Substitutions in a nanobody against a Mucilaginibacter DUF4468 protein

The target is a DUF4468 domain-containing protein from Mucilaginibacter: MKGLMLLVAFAALATYNARAQKVYIGCPEKVNASANAGFLAQQPVDVVISDSRTIPAGAKIECQGTDVRQALQNFLRSEFPSCKMTLLPDTLSAPKPDRITIKIGIAAYQAILSKSEWTGSVGYRVTITDNRHQPGKKQSEEISNEVTRPNIFGYKAAKKCLFMSFDKSNQDLVSFIENTLKD

The starting nanobody, numbered sequentially along its chain, is: QVQLVESGGGPVEAGGSLRLSCAASGRTDGNFAMAWFRQAPGKEREFLSVLYWRAGRTSIADSVKGRFTMSRDPAKITVYLQMNGLKPEDTAVYYCAAKEVGSYFRASDPSEYDDWGQGTQVTVSS

The two are predicted to dock like this:
């Protein structure tokens, strides 16, 4: 009985430790924008950014006062500097008639350590509703990018894969916006 | 390491056009930024344009906006600089540069780039 309980406890602890992955949610770093000033110039666009992530217990959240919504908002303004972008509250608002509405749900923003590698993951659920013409158009896309790097110097590697995943997913987001709204 | 080879330079009359090419080879499997710079005699290298390879997105320096355009051919792993309305002031050696994108970087800073071509001479006559 004691030996079996010890073996079960040891196996449970070993299994728990092997399954308990370190999760890192770093400060979103600025990513390079191409600044497409001609795209949607002077066009009104409503933008809604929501965050529906489930944050694992014990995740290391490094940066207070900065969140992925704000970083993504800043990126979109940098990428489309001539667009009349209105950022609406994170509420369930129906797209308005005669308007463009871009809804972005943050599905993932994390790095996870597995074995000796960090994997950064950044994902969005995006819906664009273009009601400028009748009939209106609605397109959705799931964007997901992962980058894996060896665990060298701990969280420095995590930060790098998170940045690279963020950069890739932001590039894909911009491409989806442009392809969907190009006349 | 990425090897970069520029081509397409040469003499051209003022008001003319020229298209430069930069072919990349070697390790090209990452997310790369590729850029054009130029250097006139006695001057510092000047940033002209950057292309973010994965998405094909570009940024162009204000000084040449409207005259210069950067583009790519993904099949050839090649970037181009289309130069229109050339002026004697555009006379320079034109360089291609590349960097793997792993953090925010100042695209106009030559020290950010890991790999450089040998350069191609553009000479604009009056």
């Amino acid at each position: 009985m004691k030996g079996l309980m010890l073996l079960v406890a040891f196996a449970a602890l070993a299994t728990y430790n092997a399954r308990a992955q370190k999760v890192y949610i770093g400060c979103p770093e600025k990513v390079n924008a191409s600044a497409n000033a001609g795209f949607l110039a002077q066009q009104p666009v409503d933008v809604v950014i929501s965050d529906s992530r489930t944050i694992p217990a014990g995740a290391k959240i490094e940066c207070q006062g900065t969140d992925v919504r704000q970083a993504l908002q800043n990126f979109l303004r940098s990428e489309f500097p001539s667009c009349k972008m209105t950022l609406l509250p994170d509420t369930l608002s129906a797209p308005k008639p005669d308007r463009i509405t871009i809804k972005i749900g943050i599905a993932a923003y994390q790095a996870i350590l597995s074995k000796s590698e960090w994997t950064g993951s950044v994902g969005y659920r995006v819906t664009i509703t273009d009601n400028r013409h009748q009939p209106g158009k609605k397109q959705s896309e799931e964007i997901s990018n992962e980058v894996t790097r060896p665990n060298i110097f701990g969280y420095k590697a995590a930060k790098k894969c998170l940045f690279m995943s963020f950069d890739k997913s932001n590039q894909d987001l911009v491409s989806f916006i442009e392809n969907t709204l190009k006349d | 390491q990425v090897q970069l080879v520029e081509s397409g330079g040469g003499p051209v009359e003022a008001g003319g056009s020229l298209r430069l090419s930069c072919a990349a080879s070697g390790r090209t499997d990452g997310n790369f930024a590729m850029a054009w710079f130029r250097q006139a005699p006695g001057k510092e290298r000047e940033f002209l344009s950057v292309l973010y390879w994965r998405a094909g997105r570009t940024s162009i320096a204000d000084s040449v906006k409207g005259r210069f355009t950067m583009s790519r051919d993904p099949a050839k792993i090649t970037v181009y600089l289309q130069m229109n309305g050339l002026k004697p002031e555009d006379t320079a050696v034109y360089y291609c540069a590349a960097k793997e994108v792993g953090s925010y970087f100042r695209a106009s800073d030559p020290s950010e780039y890991d790999d450089w071509g040998q350069g191609t001479q553009v000479t604009v006559s009056s």

All structures and binding outcomes here are computed predictions, with no measurements behind them.

The binder's Tyr52 rests on target Asn32 and Ser34, its Ser103 grazes Asn32 and Phe163, and its Tyr104 lies along the target's Lys30, Val31 and Asn32. Would Tyr52Met + Ser103Phe + Tyr104Lys make a stronger or weaker binder? Much weaker, by prediction, so the starting design remains the reference, the best design so far. No reliable binding arrangement emerges. Taking two aromatic rings off the target loop may be responsible, but the three effects cannot be separated.

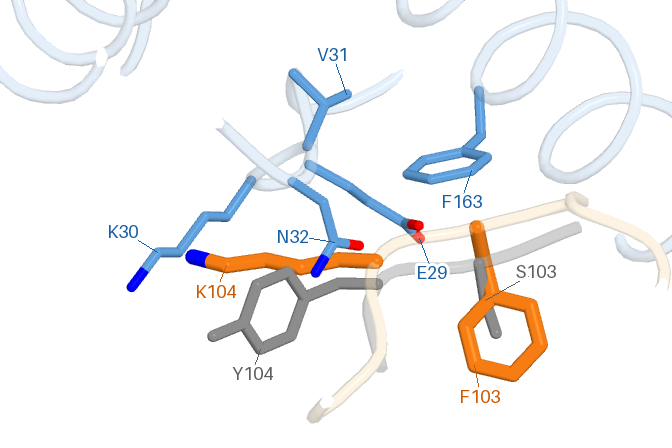
Tyr104Lys and Ser103Phe are laid onto the earlier pose near target Lys30, Asn32 and Phe163, with old side chains gray, new ones orange and target residues blue. These views use one predicted model apiece and draw its polar contacts as dashes; the text follows the consensus of the predictions, so the two can differ.

The binder's Ala55 sits against Gln171 on a target helix. Does the Ala55Leu variant bind less well than the reference? No, it is predicted to bind better, and it becomes the reference. Leucine touches the same glutamine, and its larger side chain probably covers more of the helix surface.

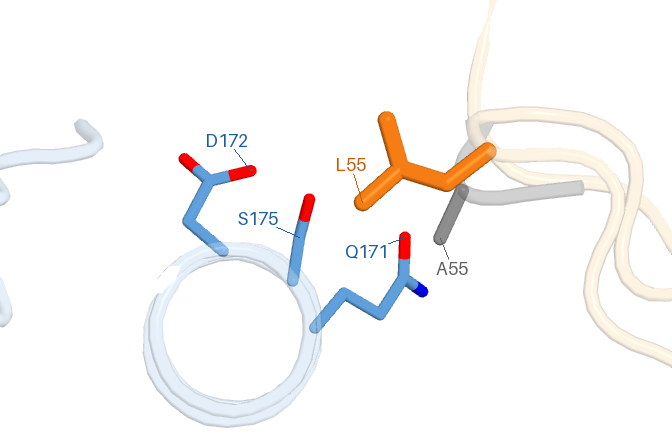
Ala55Leu is shown with target Gln171, Asp172 and Ser175.

The binder's Asn31 hydrogen-bonds to target Asp167, and its Leu55 meets Gln171. Its Arg57 forms salt bridges with target Glu79 and Glu178, hydrogen-bonds to Ser34 and touches Val174. With Asn31His + Leu55Val + Arg57Tyr, does the binder become less sticky? Yes, far less in the prediction, and the reference stands. The variant cannot be placed with confidence. One plausible cause is that tyrosine offers no positive charge to the two glutamates.

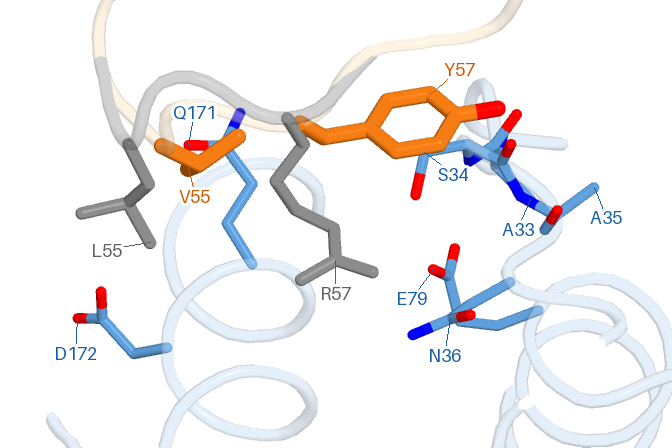
Arg57Tyr and Leu55Val are overlaid on the earlier pose near target Ser34, Glu79 and Gln171.

The binder's Val101 leans on target Phe163. Its Gly102 only brushes target Lys160, Phe163 and Met164, as its Ser103 does Glu29, Asn32 and Phe163. What is the verdict on Val101Tyr + Gly102Ser + Ser103Glu? Beneficial, as computed, and all three enter the reference.

Tyr101 lies against target Phe163 and Asp167 and hydrogen-bonds to the latter, Ser102 settles on target Lys160 and Met164, and Glu103 stays peripheral. Binder Asn31 gains contact with target Met164, while binder Arg54 loses a hydrogen bond to Gln171. Fuller coverage of the helix likely explains the gain, though no single substitution can be credited.

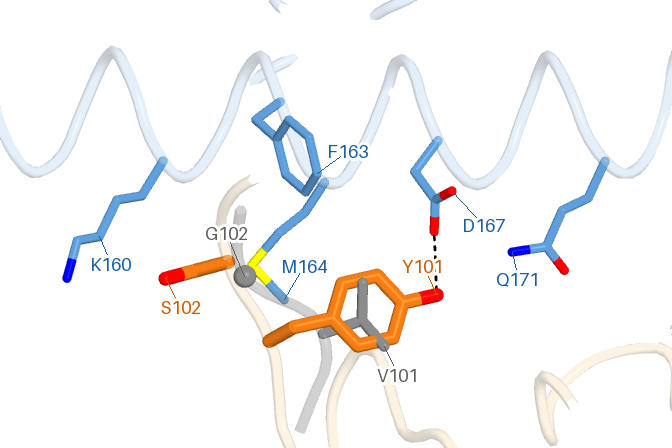
Val101Tyr and Gly102Ser appear with target Lys160, Phe163, Met164 and Asp167.

The binder's Arg54 pairs with target Asp172, rests on Lys168, and hydrogen-bonds to Asn145 and the Lys168 backbone. Does Arg54Ser weaken binding? Yes, predicted binding falls sharply, and the substitution is dropped. Serine only skims target Lys168 and Gln171, although binder Arg57 gains a hydrogen bond to Ser175. In this sequence, little seems to make up for the lost arginine contacts.

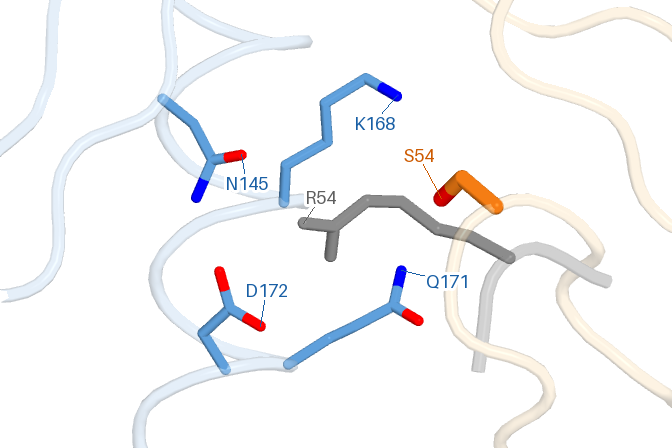
Arg54Ser is shown with target Asn145, Lys168, Gln171 and Asp172.

The binder's Leu55 lies against target Gln171. Would the nanobody bind better or worse after Leu55Asp? Far worse, the prediction says, so leucine stays. There is no dependable model of the complex, but a carboxylate here could be repelled by nearby target Asp172 and would be costly to shield from water.

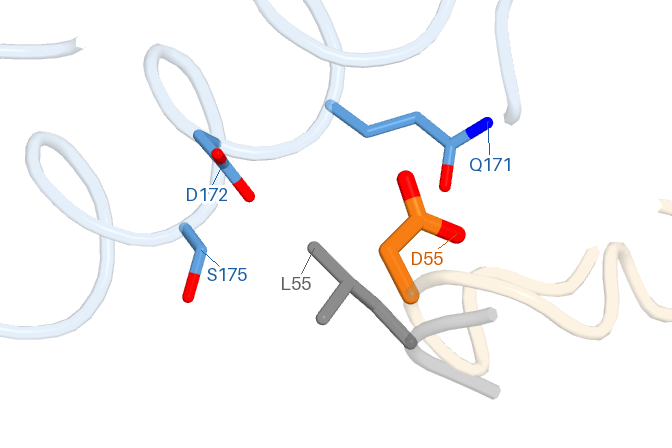
Leu55Asp is placed on the earlier pose beside target Gln171, Asp172 and Ser175.

The binder's Tyr52 touches target Asn32, its Leu55 touches Gln171, and its Arg57 reaches Ser34, Glu79, Gln171, Val174 and Glu178. If Tyr52Lys + Leu55Val + Arg57Lys were made, would the binder be stronger or weaker? It is expected to be much weaker, and the reference is unchanged. Its position on the target is uncertain. Lysine keeps the charge at 57 but lacks arginine's broad hydrogen-bonding tip, which may matter, as may either accompanying substitution.

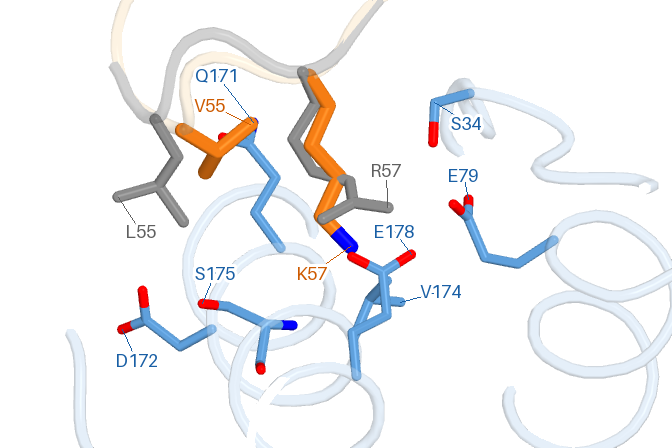
Arg57Lys and Leu55Val are laid onto the earlier pose near target Ser34, Glu79, Gln171 and Glu178.

The binder's Phe105 presses against target Asn32 and hydrogen-bonds to it through the backbone. Does the Phe105Lys variant bind less well than the reference? Yes, far less well by computation, and it is set aside. No convincing complex results. Lysine could still offer the backbone bond, so the loss probably reflects the missing ring or the added charge.

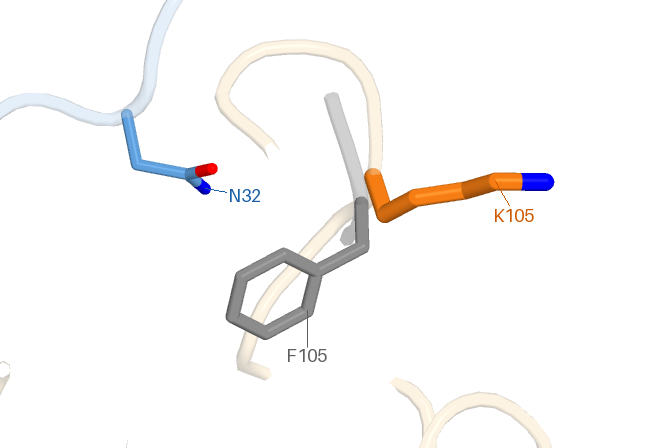
Phe105Lys is overlaid on the earlier pose beside target Asn32.

The binder's Tyr104 covers target Lys30, Val31 and Asn32. Does Tyr104Glu make the binder less sticky? Yes, it is modelled as much less sticky, so tyrosine stays. The new contacts cannot be read reliably. Glutamate might seem a good partner for Lys30, but this loop appears to need the ring's broad surface more than an opposite charge.

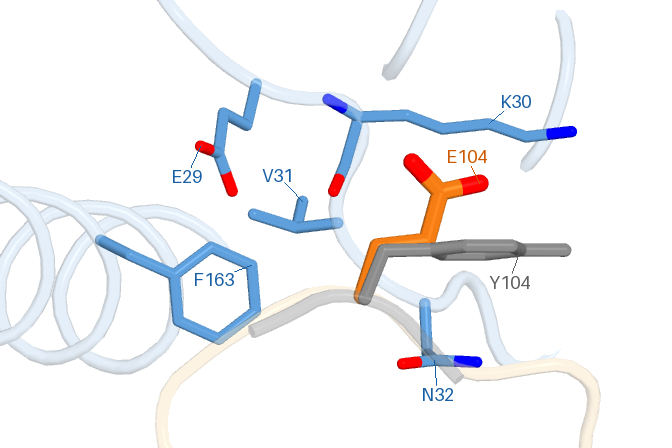
Tyr104Glu is placed on the earlier pose near target Glu29, Lys30, Val31 and Asn32.

The binder's Gly30 has no steady target contact, its Asn31 touches target Met164 and hydrogen-bonds to Asp167, and its Leu55 meets Gln171. What is the verdict on Gly30Asp + Asn31Thr + Leu55Ala? Detrimental to predicted binding, and the reference holds.

Binder Asp30 and Asp29 both form salt bridges with target Lys168. Target Gln171 gains hydrogen bonds with the binder's Tyr101 and Ala55 backbone, plus contact with its Arg54. However, binder Thr31 keeps only the Met164 contact, and binder Ser59 loses its bond to the target's Ser34 backbone. These losses, along with leucine's bulk, may outweigh the additions.

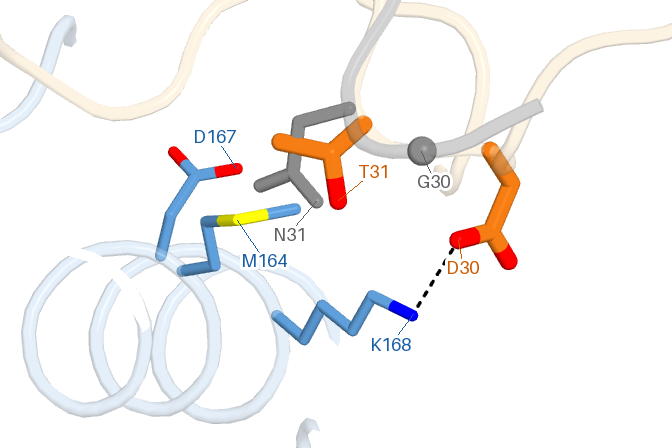
Asn31Thr and Gly30Asp appear with target Met164, Asp167 and Lys168.

The binder's Ser59 touches target Ser34 and bonds to its backbone. Binder Ser102 rests on target Lys160 and Met164, and binder Glu103 grazes Glu29 and Phe163. Does Ser59Gln + Ser102Phe + Glu103Asp weaken binding? Yes, greatly, according to the prediction, and none is kept. No trustworthy arrangement is found; perhaps the larger residues crowd spaces that suit serine.

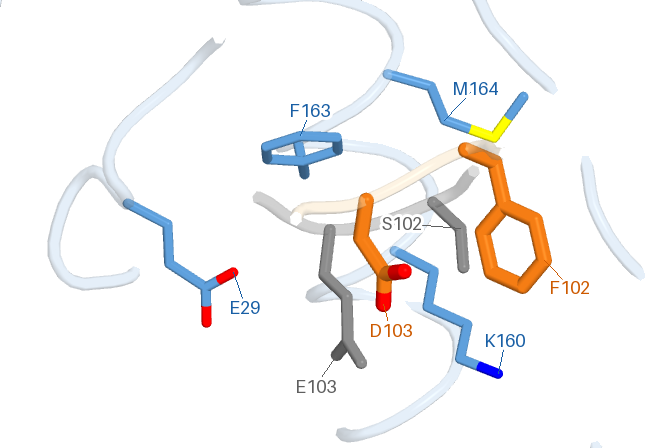
Ser102Phe and Glu103Asp are shown with target Glu29, Lys160, Phe163 and Met164.

The binder's Ser59 bonds to target Ser34, its Tyr101 engages Phe163 and Asp167, and its Tyr104 spans Lys30 to Asn32. Would binding be better or worse after Ser59Thr + Tyr101Pro + Tyr104Lys? Much worse, as modelled, leaving the reference in place. The binding geometry is unresolved. Losing rings from both the helix and loop contacts is a likely cause, and proline may also distort the binder's CDR3 loop.

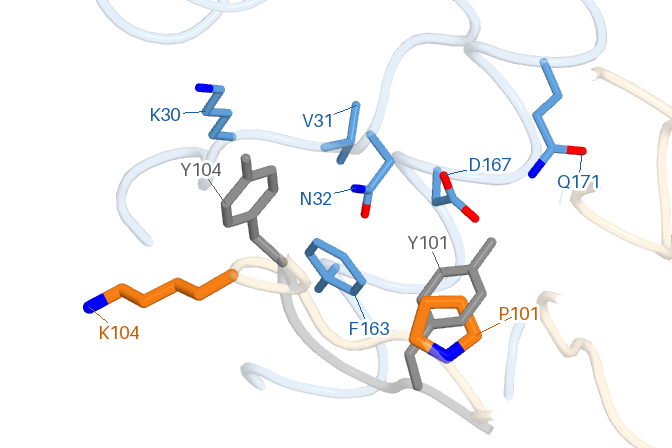
Tyr101Pro and Tyr104Lys are laid onto the earlier pose near target Lys30, Asn32, Phe163 and Asp167.

The binder's Tyr52 meets target Asn32, its Arg54 holds Asn145, Lys168 and Asp172, and its Tyr101 lies on Phe163 and Asp167. Would Tyr52Asn + Arg54Tyr + Tyr101Val give a stronger or weaker binder? A far weaker one is predicted, and it is not carried forward. The variant has no clear placement. Smaller residues at 52 and 101 and a bulky, uncharged ring at 54 could each contribute.

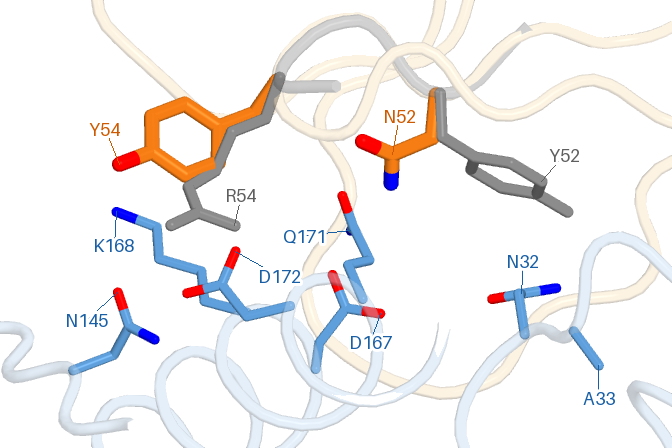
Arg54Tyr and Tyr52Asn are overlaid on the earlier pose near target Asn32, Asn145, Lys168 and Asp172.

The binder's Arg54 contacts target Asn145, Lys168 and Asp172, its Leu55 rests on Gln171, and its Glu103 skims Glu29 and Phe163. Does Arg54Ser + Leu55Ala + Glu103Ser bind less well than the reference? No, its computed binding is better, and it becomes the reference.

Ser54 sits against target Lys168, while Ala55 touches target Gln171 and bonds to it through the backbone. Binder Tyr101 also gains a bond to Gln171, and Ser103 remains peripheral. Arg54Ser alone is strongly unfavorable, so context matters. Two small neighbors may let the binder's CDR2 loop settle closer to the helix, and removing Glu103 may ease repulsion from target Glu29.

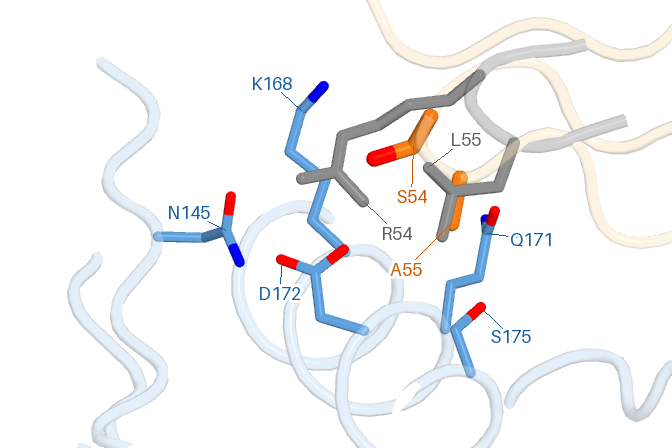
Arg54Ser and Leu55Ala appear with target Asn145, Lys168, Gln171 and Asp172.

The binder's Tyr52 and Phe105 both touch target Asn32, and its Gly56 brushes Gln171. With Tyr52Asn + Gly56Val + Phe105Tyr, does the binder become less sticky? Yes, far less by prediction, so the reference stays. Without a credible complex, contacts cannot explain why. The lost ring at 52, reduced flexibility at 56 and added hydroxyl at 105 are all candidates.

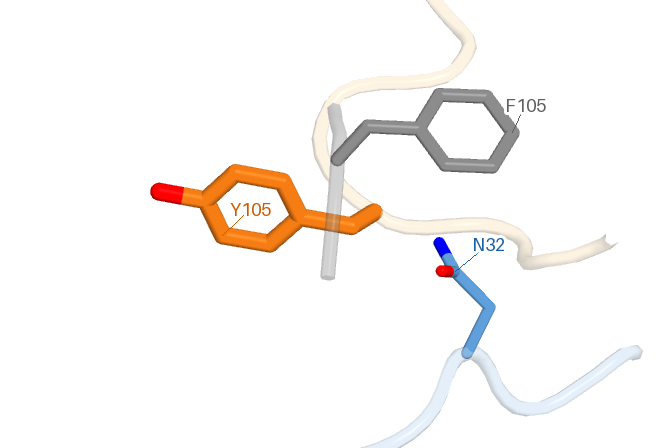
Phe105Tyr is placed on the earlier pose beside target Asn32.

The best design overall carries Arg54Ser + Val101Tyr + Gly102Ser, with positions 55 and 103 back at their starting residues. Its interface is modelled with confidence, and it is predicted to bind far better than the start: QVQLVESGGGPVEAGGSLRLSCAASGRTDGNFAMAWFRQAPGKEREFLSVLYWSAGRTSIADSVKGRFTMSRDPAKITVYLQMNGLKPEDTAVYYCAAKEYSSYFRASDPSEYDDWGQGTQVTVSS

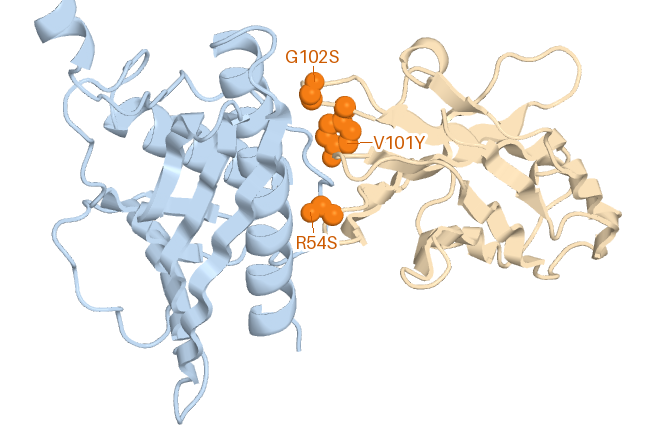
The final complex shows the target in pale blue and the binder in pale orange, with side chains that differ from the start as orange spheres.

What does this target want from a binder? Against its loop from Lys30 to Asn32, the predictions favor aromatic rings at binder Tyr104 and Phe105. They also favor keeping binder Tyr52 on target Asn32, Ser59 on Ser34, Asn31 on Asp167, and Arg57 paired with Glu79 and Glu178, although these four are changed only in combinations.

Along the target helix from Lys160 to Gln171, they favor a binder tyrosine at 101 together with serine at 102. Positions 54 and 55 are best chosen jointly: arginine does well with leucine, and serine with alanine does better when 103 is also serine. They disfavor aspartate at 55, glutamate at 104, lysine at 105, and shrinking Arg54 to serine while Leu55 and Glu103 remain.